Scientist: Which surface does this nanobody cover on its target, an ATP cone domain-containing protein from Thiolapillus sp.?

The target sequence is: MKTIKRNGQVVEFDATKIEDAVKNCILDAEGLKAPGTTVDAANNSRIHEIARRITTLVVDTLKRRDRENVHIEDIQDQVELALMREGHHQYARA

The starting nanobody is: QVQLVESGGGSVQAGGSLRLSCAASGVTESLTLMGWFRQAPGKQREFVAAIRRSSGSTYYADSVKGRFTITRDNAKNTMYLQMDSLKPEDTAVYYCNALAFKGMKLLGNYWGQGTQVTVSS

A model of the two together, with the target as the first chain:
């Protein structure tokens, strides 16, 4: 399975980039990326667990489509949906 | 700032139908995904359905697929949940939820107050 970027470039599918993007989304939503902010061990472990779970859901959903190539926008759509379904309690603070 | 106002809840016999509405107001142009959740007494809140504002793509929990239909009216900033073939298991408080994303950055997460749906056997 390959990824089609917005510029049309085709690259290898990389689930670690999805996981990193999800971690960053959670950190941004919880205000943990501000300068001078430290993420404690309990929050760090929770964020990794949520990001791993969301990444697995996204990857499994994309693989079930049985397509050779996946557009980056489709990956982003699935991440957003998974964040809604799995992370709703984490993002209620805004 | 976005406000969500739910309507259409009530009581119905098993096999019946209800239609929920969720009207959004405020800075609504940033909303990307809208959906419904439900919470039965003593249960965790669970996902029911979602609709993507731009594409109209729909997503359903397995327990409601084929019985519930989510739709939208972007001109009115309103989404609807048509609930057919209702079962006692569908009894819950139903919550409207709307998310604002820019790329994968979550800018806002908004909830309604909830509306009770009761299905009698």
């Amino acid at each position: 399975m390959k990824t089609i970027k917005r510029n049309g470039q085709v690259v290898e599918f990389d689930a670690t980039k999805i996981e990193d993007a999800v971690k960053n989304c959670i950190l941004d939503a919880e205000g943990l990326k501000a300068p001078g902010t430290t993420v404690d061990a309990a929050n760090n472990s929770r964020i990794h667990e949520i990001a791993r779970r969301i990444t697995t859901l996204v990857v499994d959903t994309l693989k079930r489509r049985d397509r050779e190539n996946v557009h980056i926008e489709d990956i982003q759509d699935q991440v957003e949906l998974a964040l809604m379904r799995e992370g709703h309690h984490q993002y209620a603070r805004a | 700032q976005v406000q969500l106002v739910e309507s259409g809840g009530g009581s119905v016999q098993a096999g019946g139908s209800l239609r929920l509405s969720c009207a959004a107001s405020g800075v609504t142009e940033s909303l990307t995904l809208m959906g419904w959740f439900r919470q039965a007494p003593g249960k965790q809140r669970e996902f029911v359905a979602a609709i993507r504002r731009s594409s109209g793509s729909t997503y359903y929990a397995d327990s409601v697929k084929g019985r519930f239909t989510i739709t939208r009216d972007n001109a009115k900033n309103t989404m609807y949940l048509q609930m057919d073939s209702l079962k006692p298991e569908d009894t819950a408080v139903y919550y409207c939820n709307a998310l604002a994303f820019k790329g994968m950055k979550l800018l806002g997460n908004y909830w309604g107050q909830g509306t009770q749906v009761t299905v009698s056997s």

Colleague: It covers a largely helical face, where the target's hydrophobic Val79, Leu81, Leu83 and Met84 lie among the charged Asp77, Glu80 and Arg85. All three binding loops, CDR1 to CDR3, take part, along with some framework. Numbering runs sequentially along each chain, with no antibody scheme. Every structure and outcome here is a computed prediction, untested by experiment.

Scientist: What happens with M104F and N109S, both in CDR3?

Colleague: The variant scores above the start and becomes the current lead. The binder's Met104 lies against the target's Ala21, Gln76 and Val79; phenylalanine keeps these and reaches Ile72 and Ile75, plausibly filling a hydrophobic hollow more fully. Ser109 gives up asparagine's faint contact with target His88 and Ala92, and binder Thr32 gains a hydrogen bond to Glu80. This variant alone cannot divide the credit.

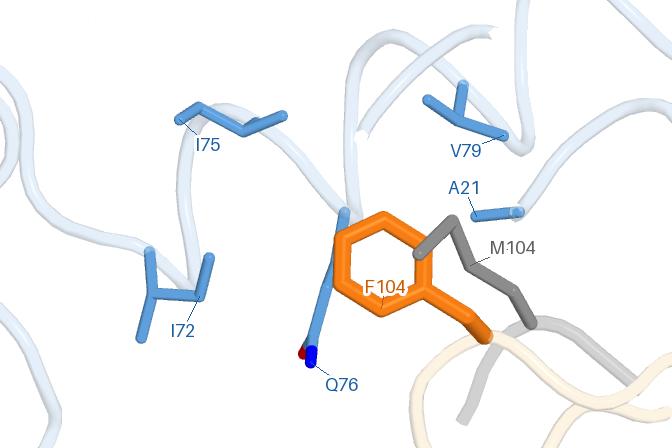
M104F, with the old side chain gray, the new one orange, and target Ala21, Ile72, Ile75, Gln76 and Val79 blue. The close-ups each come from a single predicted structure, whose polar contacts are dashed; the text counts only contacts that most of the models share.

Scientist: And G103D, next door?

Colleague: That is a predicted gain, and it joins the current lead. Glycine only grazes the target's Arg6, Gln76 and Glu80. Aspartate forms a salt bridge with Arg6 and a backbone hydrogen bond to Gln76. The binder's Phe101 also settles against Gln76 and Val79, and Phe104 adds a backbone hydrogen bond to Gln76, suggesting that the charge pair helps seat the loop.

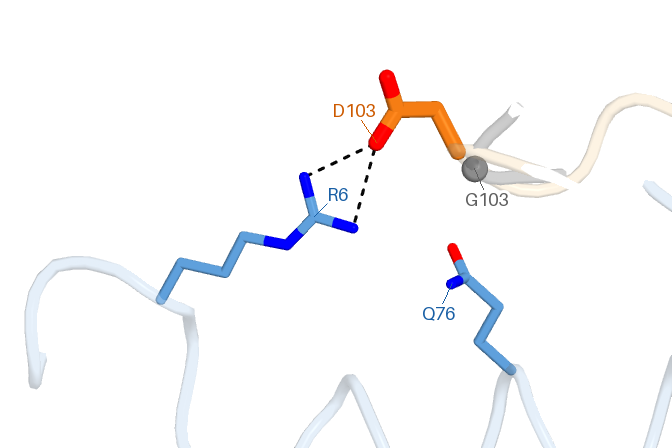
G103D beside target Arg6 and Gln76.

Scientist: What about R52S and Y59V in CDR2, with K105L in CDR3?

Colleague: The modelled interaction gets much weaker. The binder's Arg52 forms salt bridges with target Asp77 and Glu80, whereas serine offers only a hydrogen bond to Asp77. Val59 keeps tyrosine's contact with Leu81 and adds Arg85, while position 105 stays marginal. Despite new contacts elsewhere, CDR3 loses some hold on Gln76 and Val79. Lost charge pairing is a likely cause, though it is not isolated.

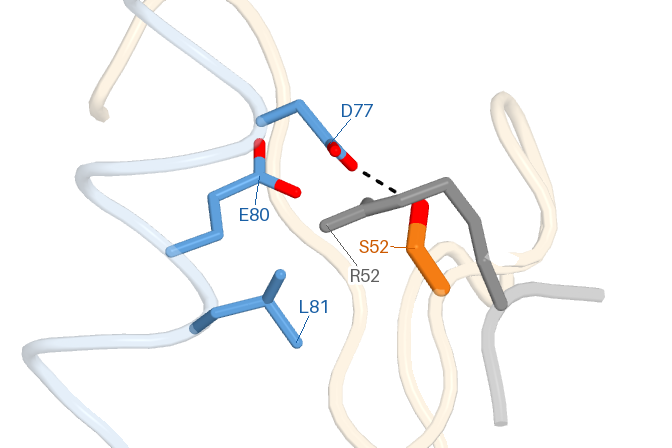
R52S near target Asp77, Glu80 and Leu81.

Scientist: How do L33K in CDR1 and A50L in CDR2 fare?

Colleague: They score far below the current lead, and the nanobody cannot be placed reliably. Its Leu33 normally rests on the target's Glu80, Leu81 and Met84, with Ala50 just brushing the latter two. Burying a charge there, or crowding the space with leucine, could each be responsible.

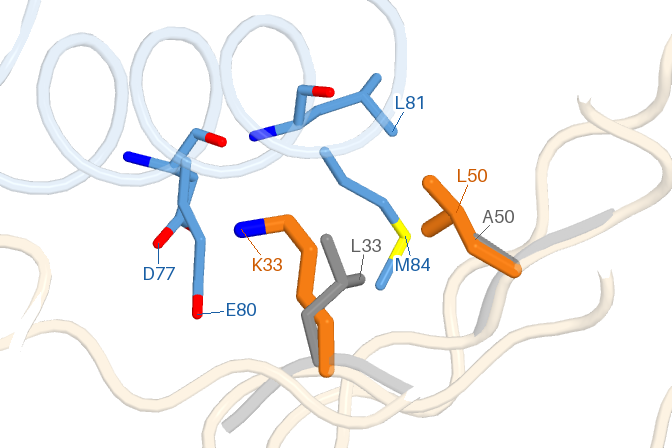
L33K and A50L laid onto the earlier design's pose, with target Asp77, Glu80, Leu81 and Met84.

Scientist: What comes of T32K and L33I in CDR1, plus L106I in CDR3?

Colleague: A large predicted loss, with no dependable structure to inspect. In the current lead, Thr32 hydrogen-bonds to target Glu80, Leu33 covers Leu81 and Met84, and Leu106 skims Cys25. Lysine may be too long to replace threonine, and isoleucine's branching near the backbone may fit poorly, but both explanations are conjecture.

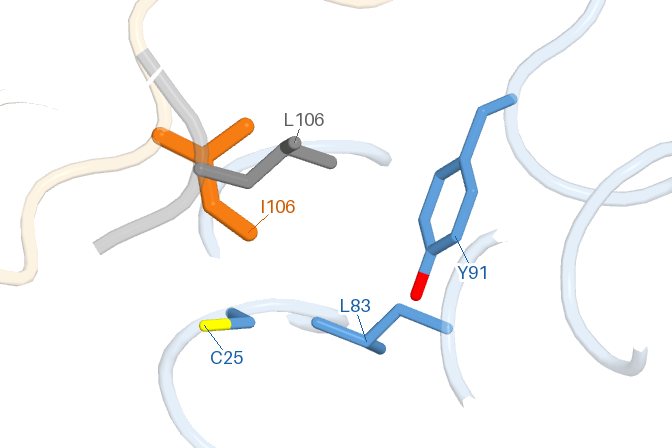
L106I laid onto the earlier design's pose, with target Cys25, Leu83 and Tyr91.

Scientist: And S54R in CDR2 with L99F in CDR3?

Colleague: The result is about level, so the current lead stays as it is. Binder position 54 has no lasting contact as either residue. Phe99 retains leucine's contact with target Met84 and extends to Leu83, without evident benefit.

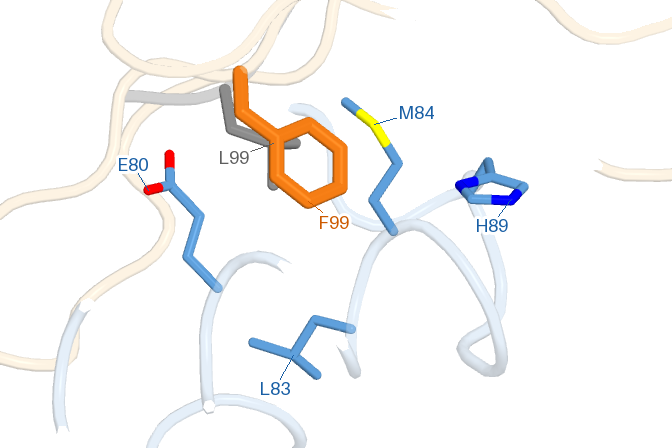
L99F among target Glu80, Leu83, Met84 and His89.

Scientist: What does S57T do in CDR2?

Colleague: It leaves the prediction essentially unchanged. Neither serine nor threonine engages the target consistently, so the added methyl group presumably has nothing to rest against.

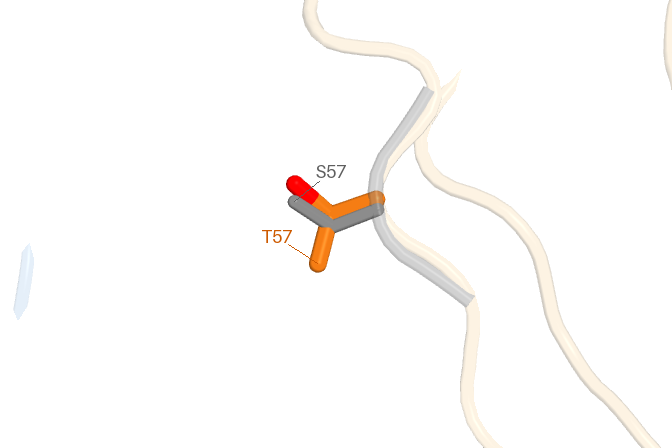
S57T, with no target residue close enough to draw.

Scientist: Suppose S57T is combined with L99F?

Colleague: That roughly ties with the current lead, which stays. Thr57 remains off the interface, and Phe99 again adds target Leu83 to Met84, while the binder's Phe101 loses touch with Val79. The contacts shift without an apparent net benefit.

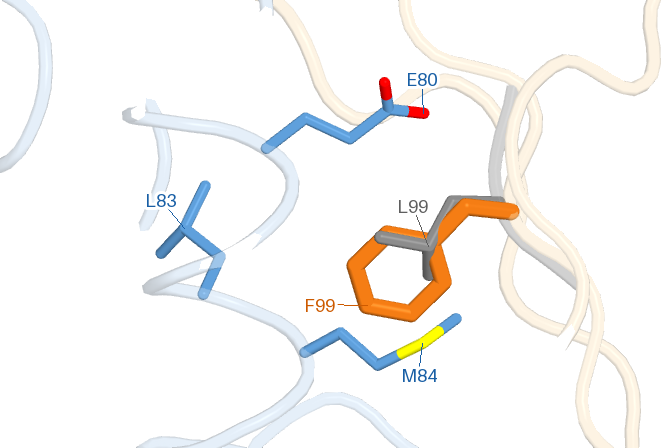
L99F beside target Glu80, Leu83 and Met84.

Scientist: What about R52N and Y59E, both in CDR2?

Colleague: The modelled interaction gets weaker. Asn52 hydrogen-bonds to target Asp77 but cannot reproduce arginine's salt bridges. Glu59 trades tyrosine's packing against Leu81 for a salt bridge with Arg85, and the binder's Phe37 and Asn97 pick up contacts with His89. These additions apparently do not repay what is removed, though either substitution could carry the cost.

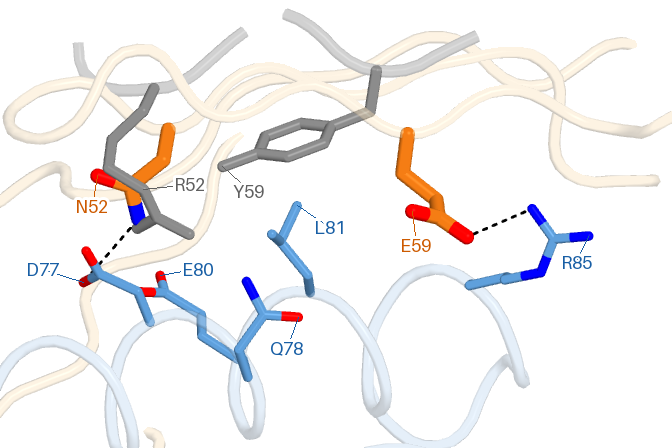
R52N and Y59E with target Asp77, Gln78, Glu80, Leu81 and Arg85.

Scientist: How does G35M in CDR1 with N97Q in CDR3 turn out?

Colleague: It falls far below the current lead, and no trustworthy binding arrangement emerges. The binder's Gly35 and Asn97 both sit just within reach of target Met84. Enlarging both may overfill the space around that methionine, though there are no new contacts to confirm it.

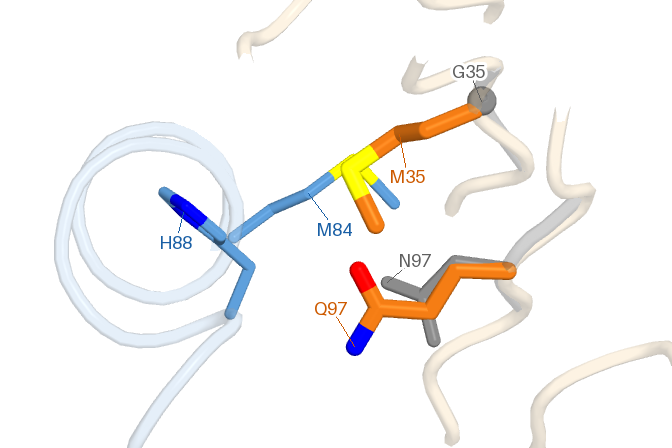
G35M and N97Q laid onto the earlier design's pose, with target Met84 and His88.

Scientist: What does S54R do on its own?

Colleague: It scores about the same as the current lead, which remains in place. Like serine, arginine at this CDR2 position finds no steady partner on the target. It probably faces solvent, where extra length and charge make little difference.

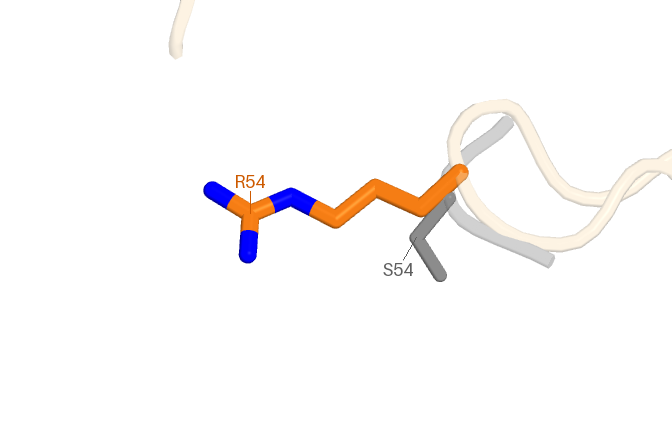
S54R, with no target residue near enough to be shown.

Scientist: What if F104M restores the original methionine?

Colleague: That is a predicted loss. Methionine keeps the target's Ala21, Gln76 and Val79, and the backbone hydrogen bond, but no longer reaches Ile72 or Ile75. This isolates binder position 104: phenylalanine is favored, probably because its broad ring spans more of the hydrophobic hollow.

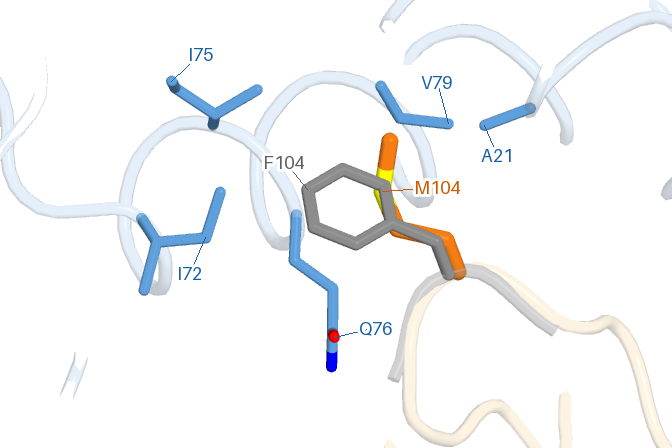
F104M with target Ala21, Ile72, Ile75, Gln76 and Val79.

Scientist: How about T32V in CDR1, with F101V and F104L in CDR3?

Colleague: The modelled interaction gets far weaker. Val32 lacks the hydroxyl that lets threonine hydrogen-bond to target Glu80. Where the binder's Phe101 covers Gln76, Val79, Glu80 and Leu83, valine keeps only Glu80, and Leu104 holds on to Gln76 alone. Between them, Asp103 loses its salt bridge and backbone hydrogen bond, although Leu106 gains contact with target Ala29. The two rings may brace the whole loop, but each substitution's share is unknown.

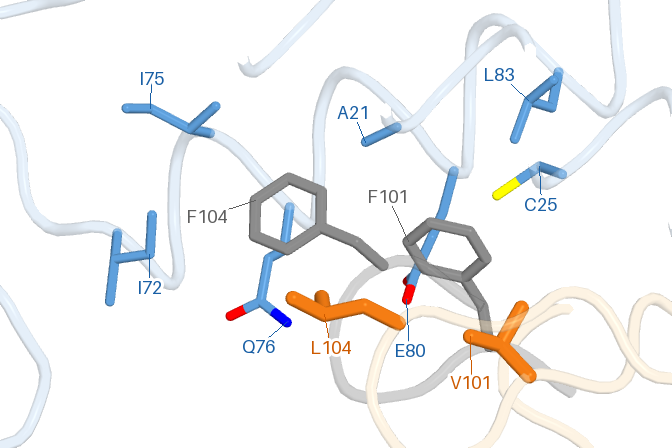
F104L and F101V with target Ala21, Cys25, Ile72, Ile75, Gln76, Glu80 and Leu83.

Scientist: And N97I, D103Q and L106Y, all in CDR3?

Colleague: Together they bring a large predicted loss. Ile97 now lies against the target's Met84 and His88, and Tyr106 against its Cys25 and Asp28, where the old residues make only glancing contact. However, the neutral Gln103 gives up the salt bridge with Arg6, while keeping its backbone hydrogen bond to Gln76. The binder's Phe101 and Phe104 also shed the contacts that arrive with aspartate. That points to the missing charge, without ruling out the other two substitutions.

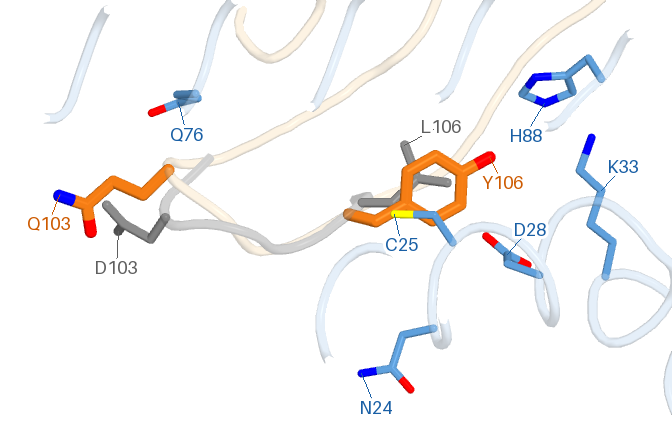
L106Y and D103Q, with the old binder laid onto the new pose, near target Asn24, Cys25, Asp28, Lys33, Gln76 and His88.

Scientist: What happens with K102W in the same loop?

Colleague: There is no appreciable predicted change, and it is not adopted. Lysine and tryptophan both merely brush target Gln76. Although its neighbors are closely engaged, this side chain seems to point mostly away, leaving a large ring little to cover.

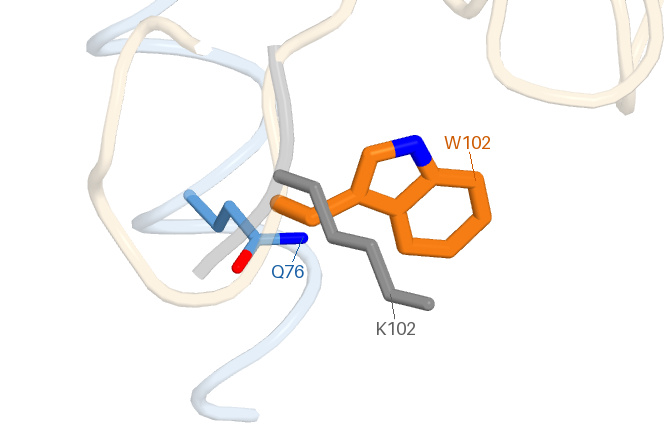
K102W near target Gln76.

Scientist: What about S54R in CDR2, with L99F and S109I in CDR3?

Colleague: The modelled interaction gets stronger, and all three enter the current lead. Ile109 rests against the target's Tyr91, which serine hardly reaches. Phe99 again spans Leu83 and Met84, and Arg54 still has no steady partner. Since S54R and L99F together make no clear difference, S109I appears to be the deciding addition, plausibly by setting a hydrophobic side chain against the tyrosine ring. Whether it needs the other two is untested.

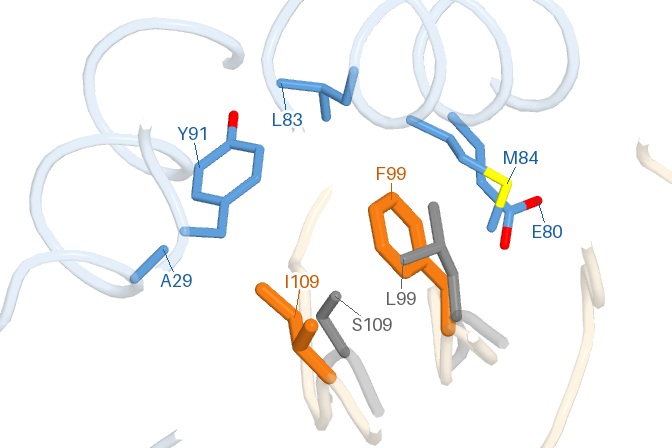
L99F and S109I with target Ala29, Glu80, Leu83, Met84 and Tyr91.

Scientist: How do R52K in CDR2 and F104S in CDR3 fare?

Colleague: The variant scores far below the current lead. Lys52 preserves arginine's contacts, including the salt bridges with target Asp77 and Glu80. Ser104 hydrogen-bonds to Gln76 but abandons the hollow formed by Ala21, Ile72, Ile75 and Val79. The binder's Phe101 also loses Gln76 and Val79, and its Leu33 loses Leu81. Removing the ring is the likelier cause, though this does not show that lysine is harmless.

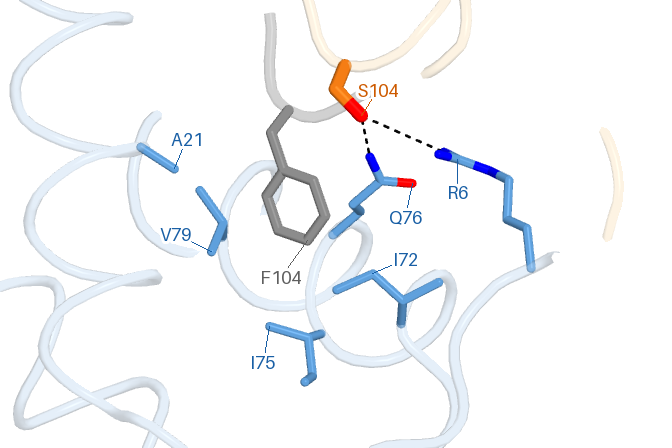
F104S with target Arg6, Ala21, Ile72, Ile75, Gln76 and Val79.

Scientist: Which design comes out best overall?

Colleague: The one carrying S54R, L99F, G103D, M104F and N109I relative to the start. It scores far above the starting nanobody, and its interface is predicted with moderate confidence.

Its sequence is: QVQLVESGGGSVQAGGSLRLSCAASGVTESLTLMGWFRQAPGKQREFVAAIRRRSGSTYYADSVKGRFTITRDNAKNTMYLQMDSLKPEDTAVYYCNAFAFKDFKLLGIYWGQGTQVTVSS

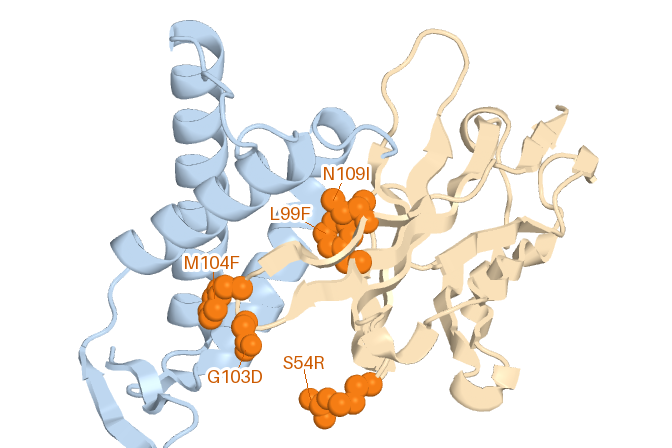
The whole final complex, with the target pale blue, the binder pale orange, and side chains that differ from the start as orange spheres.

Scientist: So what does this target want from a binder?

Colleague: The predictions favor broad hydrophobic coverage of the helical face, flanked by matched charges. The clearest preferences are in CDR3: phenylalanine at binder position 104, reaching target Ile72 and Ile75, and aspartate at 103, pairing with Arg6. A hydrophobic residue at 109 against Tyr91 also helps, at least alongside Phe99 and Arg54.

Other preferences are less certain, because they come from combined substitutions. The best designs keep the ring of Phe101 over target Val79 and Leu83, the positive charge of Arg52 beside Asp77 and Glu80, the hydroxyl of Thr32 on Glu80, and Leu33 against Leu81 and Met84.

The predictions argue against shrinking the rings at binder positions 101 and 104, neutralizing 52 or 103, or putting charge or bulk near target Met84 through positions 33, 35 and 50. The substitutions tried at 54, 57 and 102, where side chains scarcely meet the target, offer little by themselves.